# Reading a nanobody interface on a DUF35 domain-containing protein

The nanobody covers a surface of strands and adjoining loops on its target, a DUF35 domain-containing protein. Hydrophobic patches there are interspersed with acidic side chains, histidines and an arginine.

Target sequence: MFVKQCEWISKDALEAMLTIGDTETQCVAFCHPCHMNVGDMLLEPVLAISIKNVAKMAAGSQPYVLRIDDGFVYEILAEVASVEKSLVVAGEITIELDDVLPGDINVGDMISFSCGRLDVIS

Starting nanobody (VHH): QLQLVESGGGLVQAGGSLRLSCTASGSVRKMGWFRQGPGKEREFVASIWWRSGRTYYADSVKGRFTISRDNAKNTLYLQMNSLKSEDTAVYYCAAEARSSTLPGDWHWGKGTRVTVSS

In silico complex, binder last:
């Protein structure tokens, strides 16, 4: 995952909106503090905040990362990679949830959820 | 509405130390310190993610300042060591409420003044 575009909200406050992706996927994330430049590689998971409506999905469900109405909200279907670290994977995107997963969720489960926005940690 | 109350500012000599505190009245996702020096724009100093404890610093303060939190007291701290005259500023506590999803939607304290004399 690489930074494709950086739009500063406030450079002195180090607040930016980043367009990040690879050849097939792209998402828009908030970054603060932002020390990233176009072309930089993400070395940390993308953070999903304000998690809602976590649900188990059928095994073999197709992952997705869907941006809602060109806003900040995302609808995500992903495979649980770590319960302890709250990590999920959708295709080539690793996402950390800024919340504890429900107690009956295990590694390998497919889950769907919404989040209020995505953040890049830098 | 989220309230932030800072304390700990004052006058200190260069090379000295000072500790700032900020207590939040509600649930936060992220807290941080910003500062505004005379005739300058407000700039980022340090931040901490509340759940994970992950910390971030402006380059100008790395190695000298340490941000921390006490989850039980809902209180943010900034330990400032090896202070320099260029650290003179009003220091603002800032927080992102867990209820907010807007990028950059900080709640701000009223600020506490730090003056570093030579």
């Amino acid at each position: 995952m690489f930074v494709k575009q950086c739009e500063w909200i406030s450079k002195d406050a180090l607040e930016a909106m980043l367009t990040i992706g690879d050849t097939e996927t792209q998402c828009v994330a908030f970054c603060h503090p932002c020390h990233m430049n176009v072309g930089d590689m993400l070395l940390e998971p993308v953070l999903a905040i304000s998690i809602k409506n976590v649900a188990k999905m059928a095994a073999g469900s197709q992952p997705y990362v869907l941006r809602i109405d060109d806003g900040f909200v995302y609808e995500i279907l992903a495979e649980v990679a770590s319960v302890e670290k709250s990590l999920v994977v959708a295709g080539e995107i690793t996402i950390e949830l800024d919340d504890v997963l429900p107690g009956d969720i295990n590694v390998g489960d497919m889950i769907s959820f919404s989040c209020g926005r995505l953040d890049v940690i830098s | 509405q989220l309230q932030l109350v800072e304390s700990g500012g004052g006058l200190v000599q260069a090379g000295g130390s000072l500790r700032l505190s900020c207590t939040a009245s509600g649930s936060v996702r992220k807290m941080g310190w910003f500062r505004q020096g005379p005739g300058k724009e407000r700039e980022f100093v340090a931040s901490i993610w509340w759940r994970s404890g992950r910390t971030y610093y402006a380059d100008s303060v790395k190695g000298r300042f340490t941000i921390s939190r006490d989850n039980a007291k809902n209180t943010l701290y900034l330990q400032m060591n090896s202070l320099k005259s260029e650290d003179t500023a009003v220091y603002y506590c800032a927080a992102e409420a867990r209820s907010s999803t807007l990028p950059g939607d900080w709640h701000w304290g009223k600020g506490t003044r730090v003056t570093v004399s030579s």

Numbering runs sequentially along each chain, without an antibody scheme. All structures and mutation outcomes here come from computation, not experiment.

At the start, binder F44 lies against target A13, L14, H32 and P33. In the binder's CDR3 loop, P103 nestles among target M17, F30, F72 and R117. Binder R29 and R98 form salt bridges with target D98. Each trial mutates the reference, meaning the best design so far, and is compared with it.

## Trial 1: T101H/G104H

T101H/G104H ranks worse than the starting design. Binder H101 keeps threonine's contact with target G116 and its backbone hydrogen bond to target R117. Where glycine only grazes the target, H104 presses against its I9, E15 and F30 and hydrogen-bonds to E15. However, binder P103 loses target M17, so the added bulk may unseat the loop.

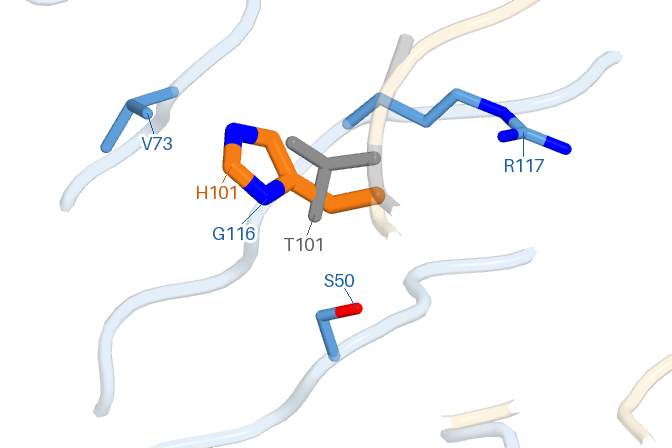
T101H near target G116 and R117, with the old side chain gray, the new one orange and target residues blue. Each close-up shows one of several predicted models, with close polar atoms joined by dashes; the description keeps to bonds found in a majority of the models.

## Trial 2: R54G/Y56I

R54G/Y56I ranks far worse. In the reference, binder R54 pairs with target E96 and touches I121, while binder Y56 rests on target P33, I121 and S122. The variant cannot be placed reliably, so its contacts are unknown. Removing a charge and an aromatic ring together plausibly strips this patch of support.

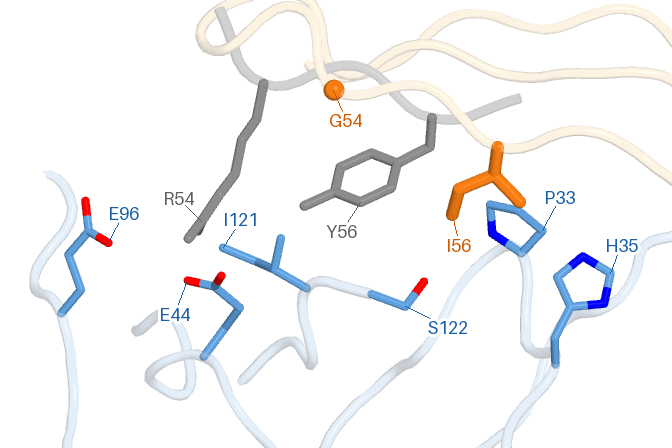
R54G/Y56I beside target P33, E96, I121 and S122.

## Trial 3: W49R/L102I

W49R/L102I ranks better and becomes the reference. Binder R49 retains tryptophan's packing against target L47 and D119 and adds a salt bridge to D119. Binder I102 only brushes target R117, losing leucine's backbone hydrogen bond. Arginine's long, positively tipped chain suits a partly greasy, partly acidic site, though the pairing prevents crediting either mutation alone.

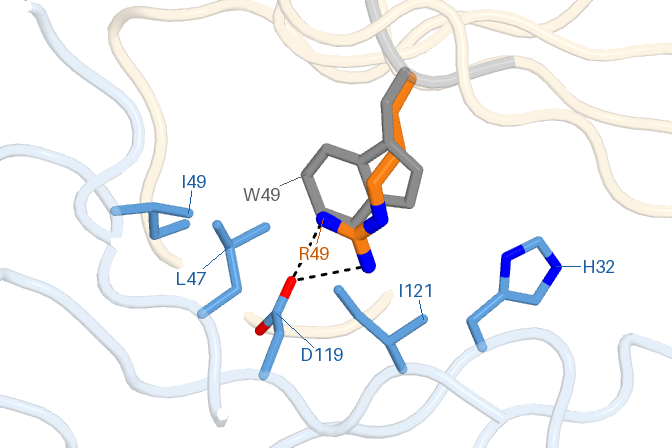
W49R among target L47, D119 and I121.

## Trial 4: K30F/R49Y

With K30F/R49Y, the design ranks worse. Phenylalanine at binder position 30 removes a positive charge near target R117, but replaces the hydrogen bond to target H32 with simple packing. Binder Y49 still touches target L47, yet offers target D119 a hydrogen bond instead of a salt bridge. Either polar loss could be responsible.

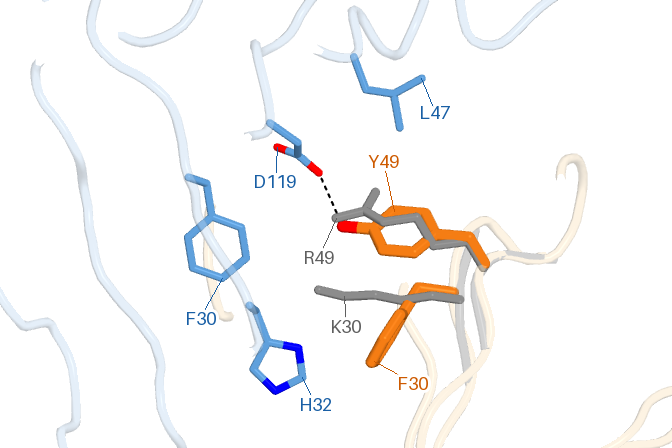
K30F/R49Y with target F30, H32, L47 and D119.

## Trial 5: V28I/K30R

V28I/K30R leaves the ranking about the same, so the reference stays. Binder position 28 makes no lasting target contact with either side chain. Binder R30 behaves like lysine, hydrogen-bonding to target H32 while sitting near the like charge of target R117.

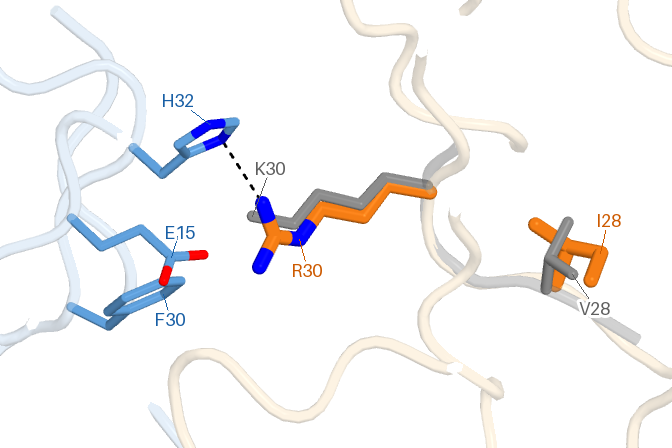
V28I/K30R with target E15, F30 and H32.

## Trial 6: K30R

K30R alone also ties with the reference and is not kept. The arginine preserves the bond to target H32 and additionally touches target F30. The two basic side chains appear interchangeable here.

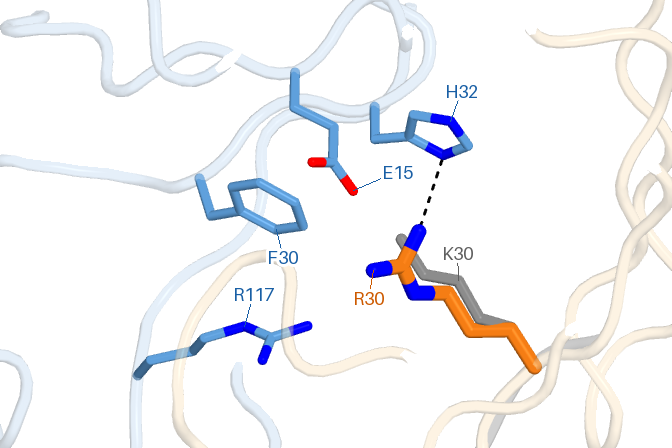
K30R near target F30, H32 and R117.

## Trial 7: R54K

R54K makes no appreciable difference and is set aside. Arginine's salt bridge to target E96 and contact with target I121 give way to a lysine salt bridge with target E44. Exchanging one acidic partner for another may explain the tie.

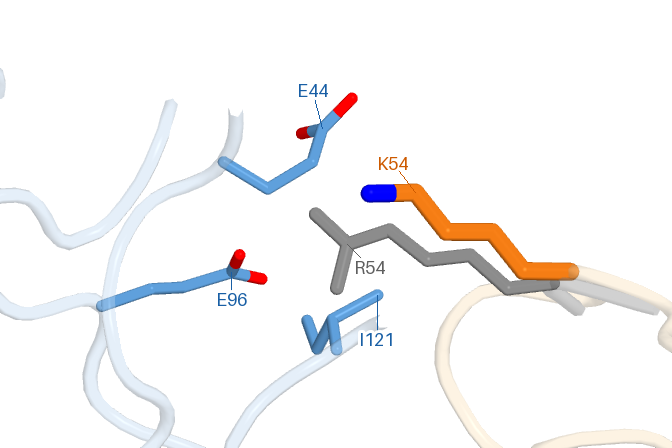
R54K with target E44, E96 and I121.

## Trial 8: V28I

On its own, V28I ranks level with the reference, which stands. Neither valine nor isoleucine consistently reaches the target, so the extra carbon presumably has little to act on.

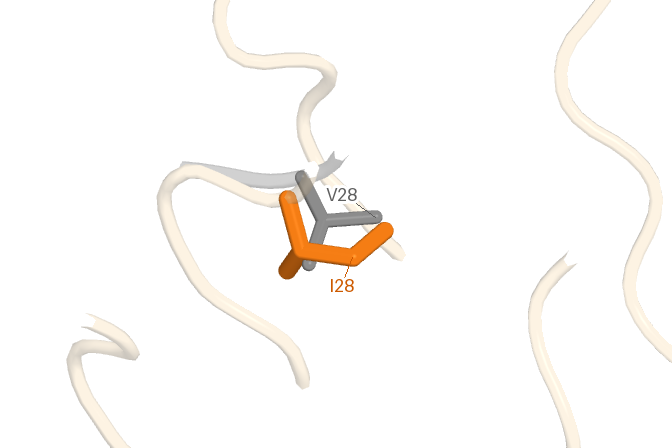
V28I, with no target residue near enough to draw.

## Trial 9: S52N

The ranking holds steady with S52N, and the reference is unchanged. Serine has no persistent partner, and asparagine merely skims target E96, apparently too lightly to matter.

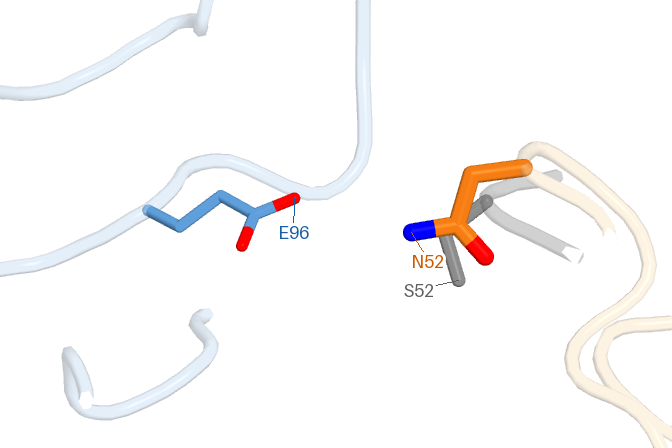
S52N beside target E96.

## Trial 10: Y56E/P103I

Y56E/P103I ranks far worse. Reference Y56 lies on target P33 and I121, and reference P103 fits among target M17, F30, F72 and R117. No dependable docking emerges for the variant. Glutamate brings negative charge to a nonpolar patch on an acid-rich surface, and isoleucine removes proline's backbone constraint, so either could be disruptive.

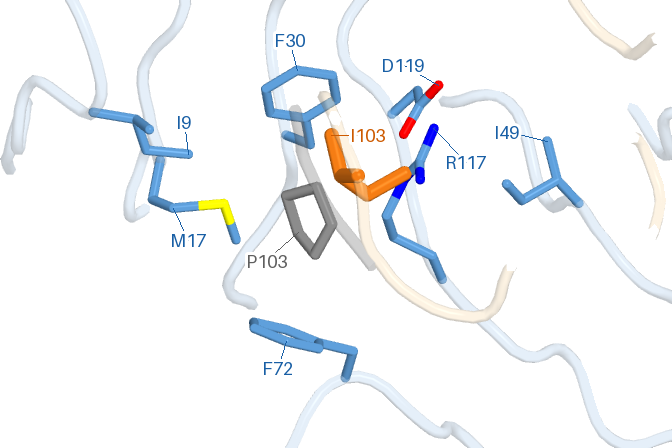
P103I, with the variant laid onto the earlier design's pose, among target M17, F30, F72 and R117.

## Trial 11: R51H/G104K

R51H/G104K also comes out far worse. In the reference, binder R51 lies along target D98 and D99, and binder G104 just grazes target E15 and F30. The variant's position is too uncertain to assign contacts. A shorter, mostly neutral histidine may suit the aspartates poorly, and lysine may crowd glycine's spot.

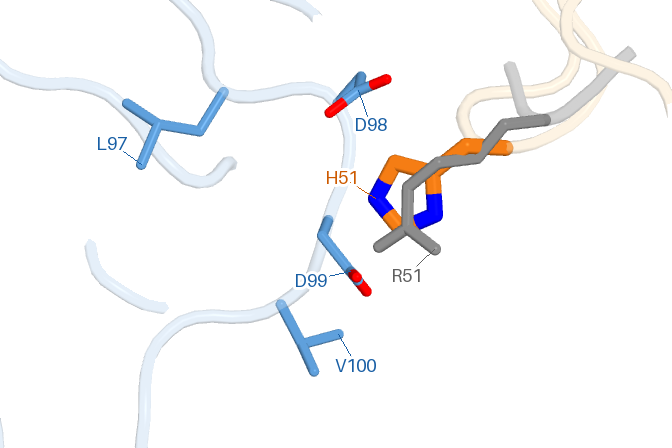
R51H beside target L97, D98, D99 and V100.

## Trial 12: K30R/S52N

Combining K30R/S52N gives another tie, and the pair is not adopted. Binder R30 maintains lysine's hydrogen bond to target H32, while binder N52 adds only a glancing contact with target E96. This matches how each behaves separately.

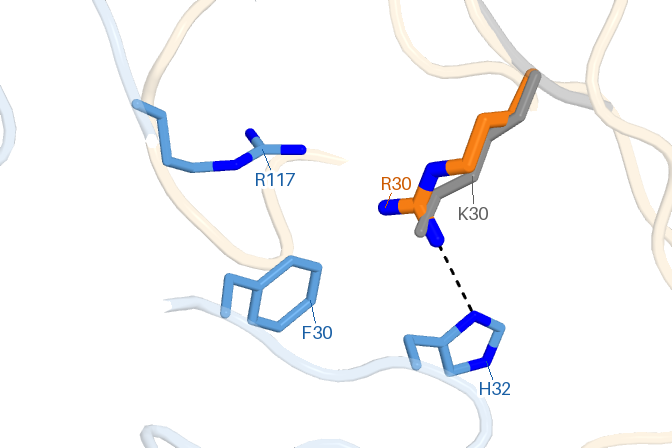
K30R with target F30, H32 and R117.

## Trial 13: P103M/G104R

P103M/G104R ranks worse. Methionine touches the same target residues as proline, and binder R104 gains packing against target I9, E15 and F30, plus a salt bridge to E15. Meanwhile, binder T101 loses both target G116 and its backbone bond to target R117. The new contacts seem to come at the expense of the loop's fit.

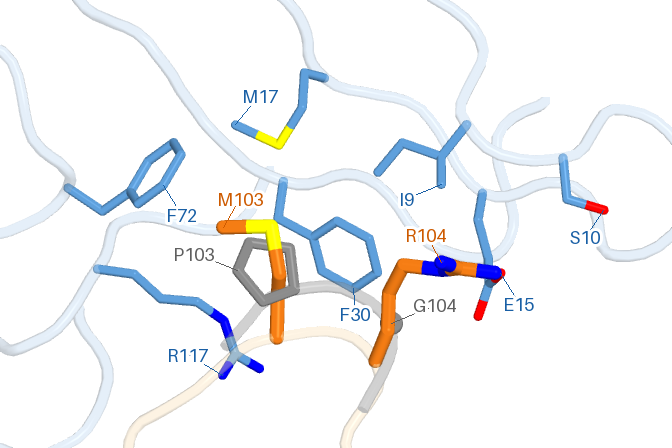
P103M/G104R among target I9, E15, M17, F30 and F72.

## Trial 14: R29L/T101Q

R29L/T101Q yields a worse ranking. Binder L29 touches target I49 as arginine does. Binder Q101 stays against target G116 but loses the backbone hydrogen bond to target R117. That loss is a plausible cause, although the charge removed at binder position 29 could contribute.

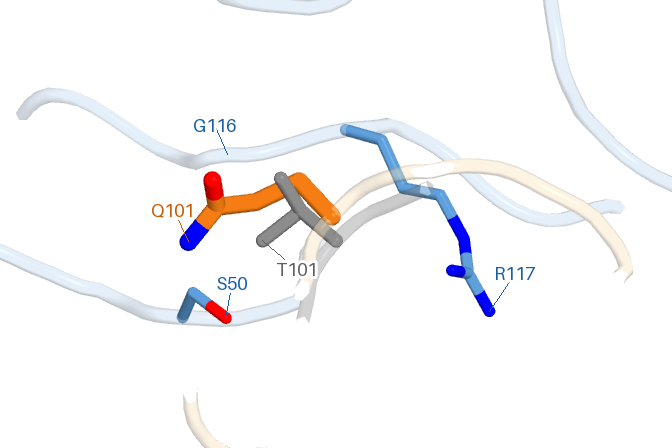
T101Q near target S50, G116 and R117.

## Trial 15: R51Y

The single mutation R51Y ranks worse. Arginine contacts target D98 and D99, whereas tyrosine reaches only D98. This acidic loop probably prefers a flexible, positive side chain to a neutral ring.

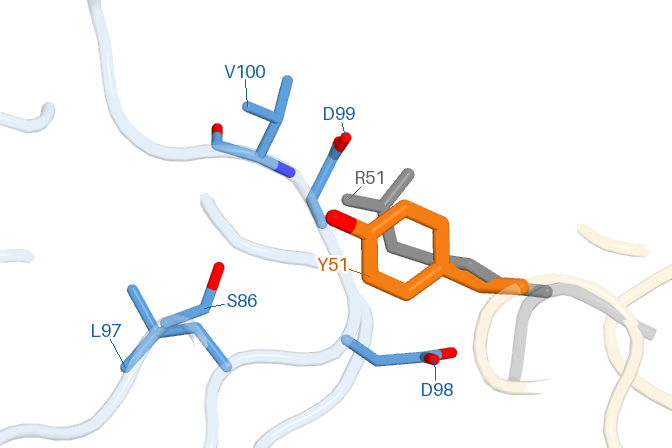
R51Y near target S86, D98 and D99.

## Trial 16: R29Y/I102L

R29Y/I102L ranks about even and is not carried forward. Binder Y29 preserves the contact with target I49, and binder L102 trades a faint touch on target R117 for packing against target F72. Unless the effects cancel, binder position 29 does not need a charge.

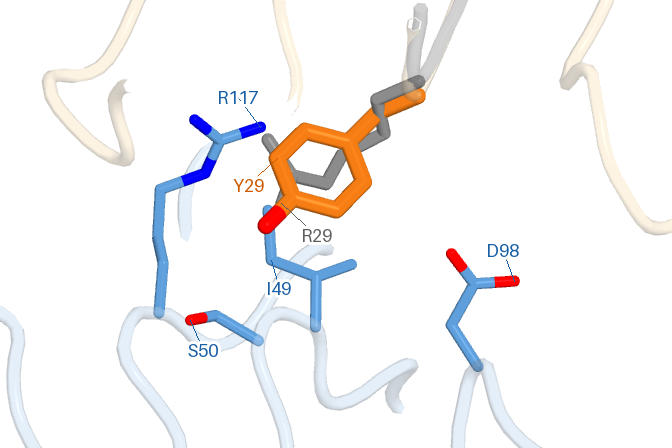
R29Y with target I49, D98 and R117.

## Trial 17: K30R/W50I

K30R/W50I ranks better, and both mutations enter the reference. Binder R30 keeps the bond to target H32, while neither tryptophan nor isoleucine at binder position 50 steadily contacts the target. Since K30R alone is neutral, W50I makes the difference, at least alongside R30. Elsewhere, binder E43 meets target D12, and binder E41 loses its unfavorable charge pairing with that aspartate. An indirect adjustment is possible, but the contacts do not establish a cause.

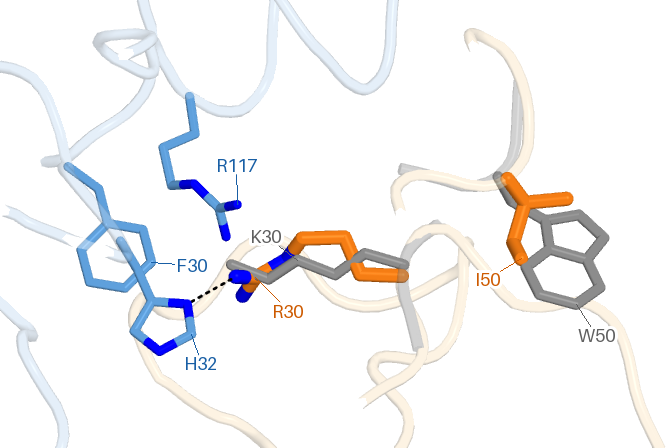
K30R/W50I with target F30, H32 and R117.

## Trial 18: S52N

On this background, S52N ranks better and is kept. Neither serine nor asparagine holds a target contact. However, binder R49 switches its salt bridge from target D119 to target E96, regaining L47 and leaving I121, and binder R30 bonds to the backbone of target H32. Because S52N is neutral in trials 9 and 12, its benefit appears to depend on W50I, perhaps through the shape of the CDR2 loop.

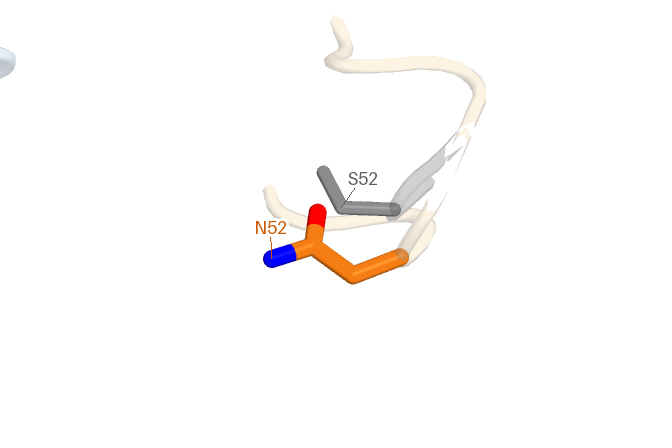
S52N, with no target residue within drawing range.

## What the predictions favor

The best design is that of trial 18, carrying K30R/W49R/W50I/S52N/L102I. It ranks far better than the start and has a confidently predicted interface.

Final sequence: QLQLVESGGGLVQAGGSLRLSCTASGSVRRMGWFRQGPGKEREFVASIRIRNGRTYYADSVKGRFTISRDNAKNTLYLQMNSLKSEDTAVYYCAAEARSSTIPGDWHWGKGTRVTVSS

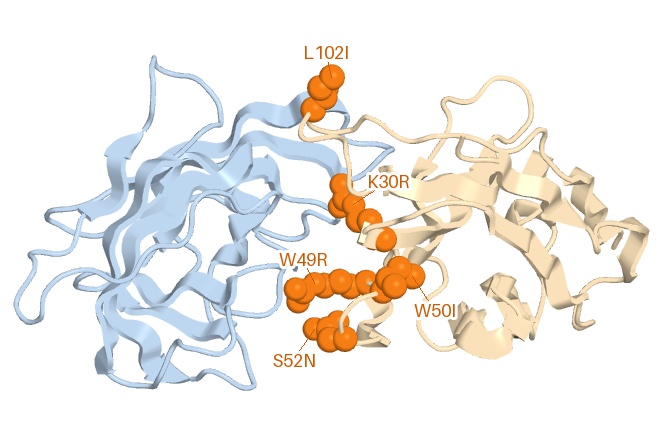
The final complex, with the target pale blue, the binder pale orange and side chains that differ from the start as orange spheres.

The predictions favor long, positive side chains facing the target's acids. Binder R49 pairs with target E96 and D98, binder R51 lies along target D98 and D99, and binder R98 pairs with target D98. Lysine and arginine serve about equally at binder position 54, near target E44, and at binder position 30, which hydrogen-bonds to target H32.

Ring-shaped side chains supply much of the packing: binder F44 around target A13 and P33, binder Y56 on target P33 and I121, and binder P103 among target M17, F30 and F72. Binder W106 bonds to target E15, while binder E96 and the backbone at T101 and I102 hold target R117. The roles of binder F44, E96, R98 and W106 rest on modelled contacts alone. Off the contact surface, binder I50 and N52 are favored together.

The changes to avoid are those that neutralize binder R51, enlarge binder G104, replace binder Y56 or P103, or cost binder T101 its backbone bond. Only the first is tested in isolation, so the others are warnings drawn from paired mutations. On this surface, matching charge and preserving the fit of CDR3 appear to matter more than adding contacts.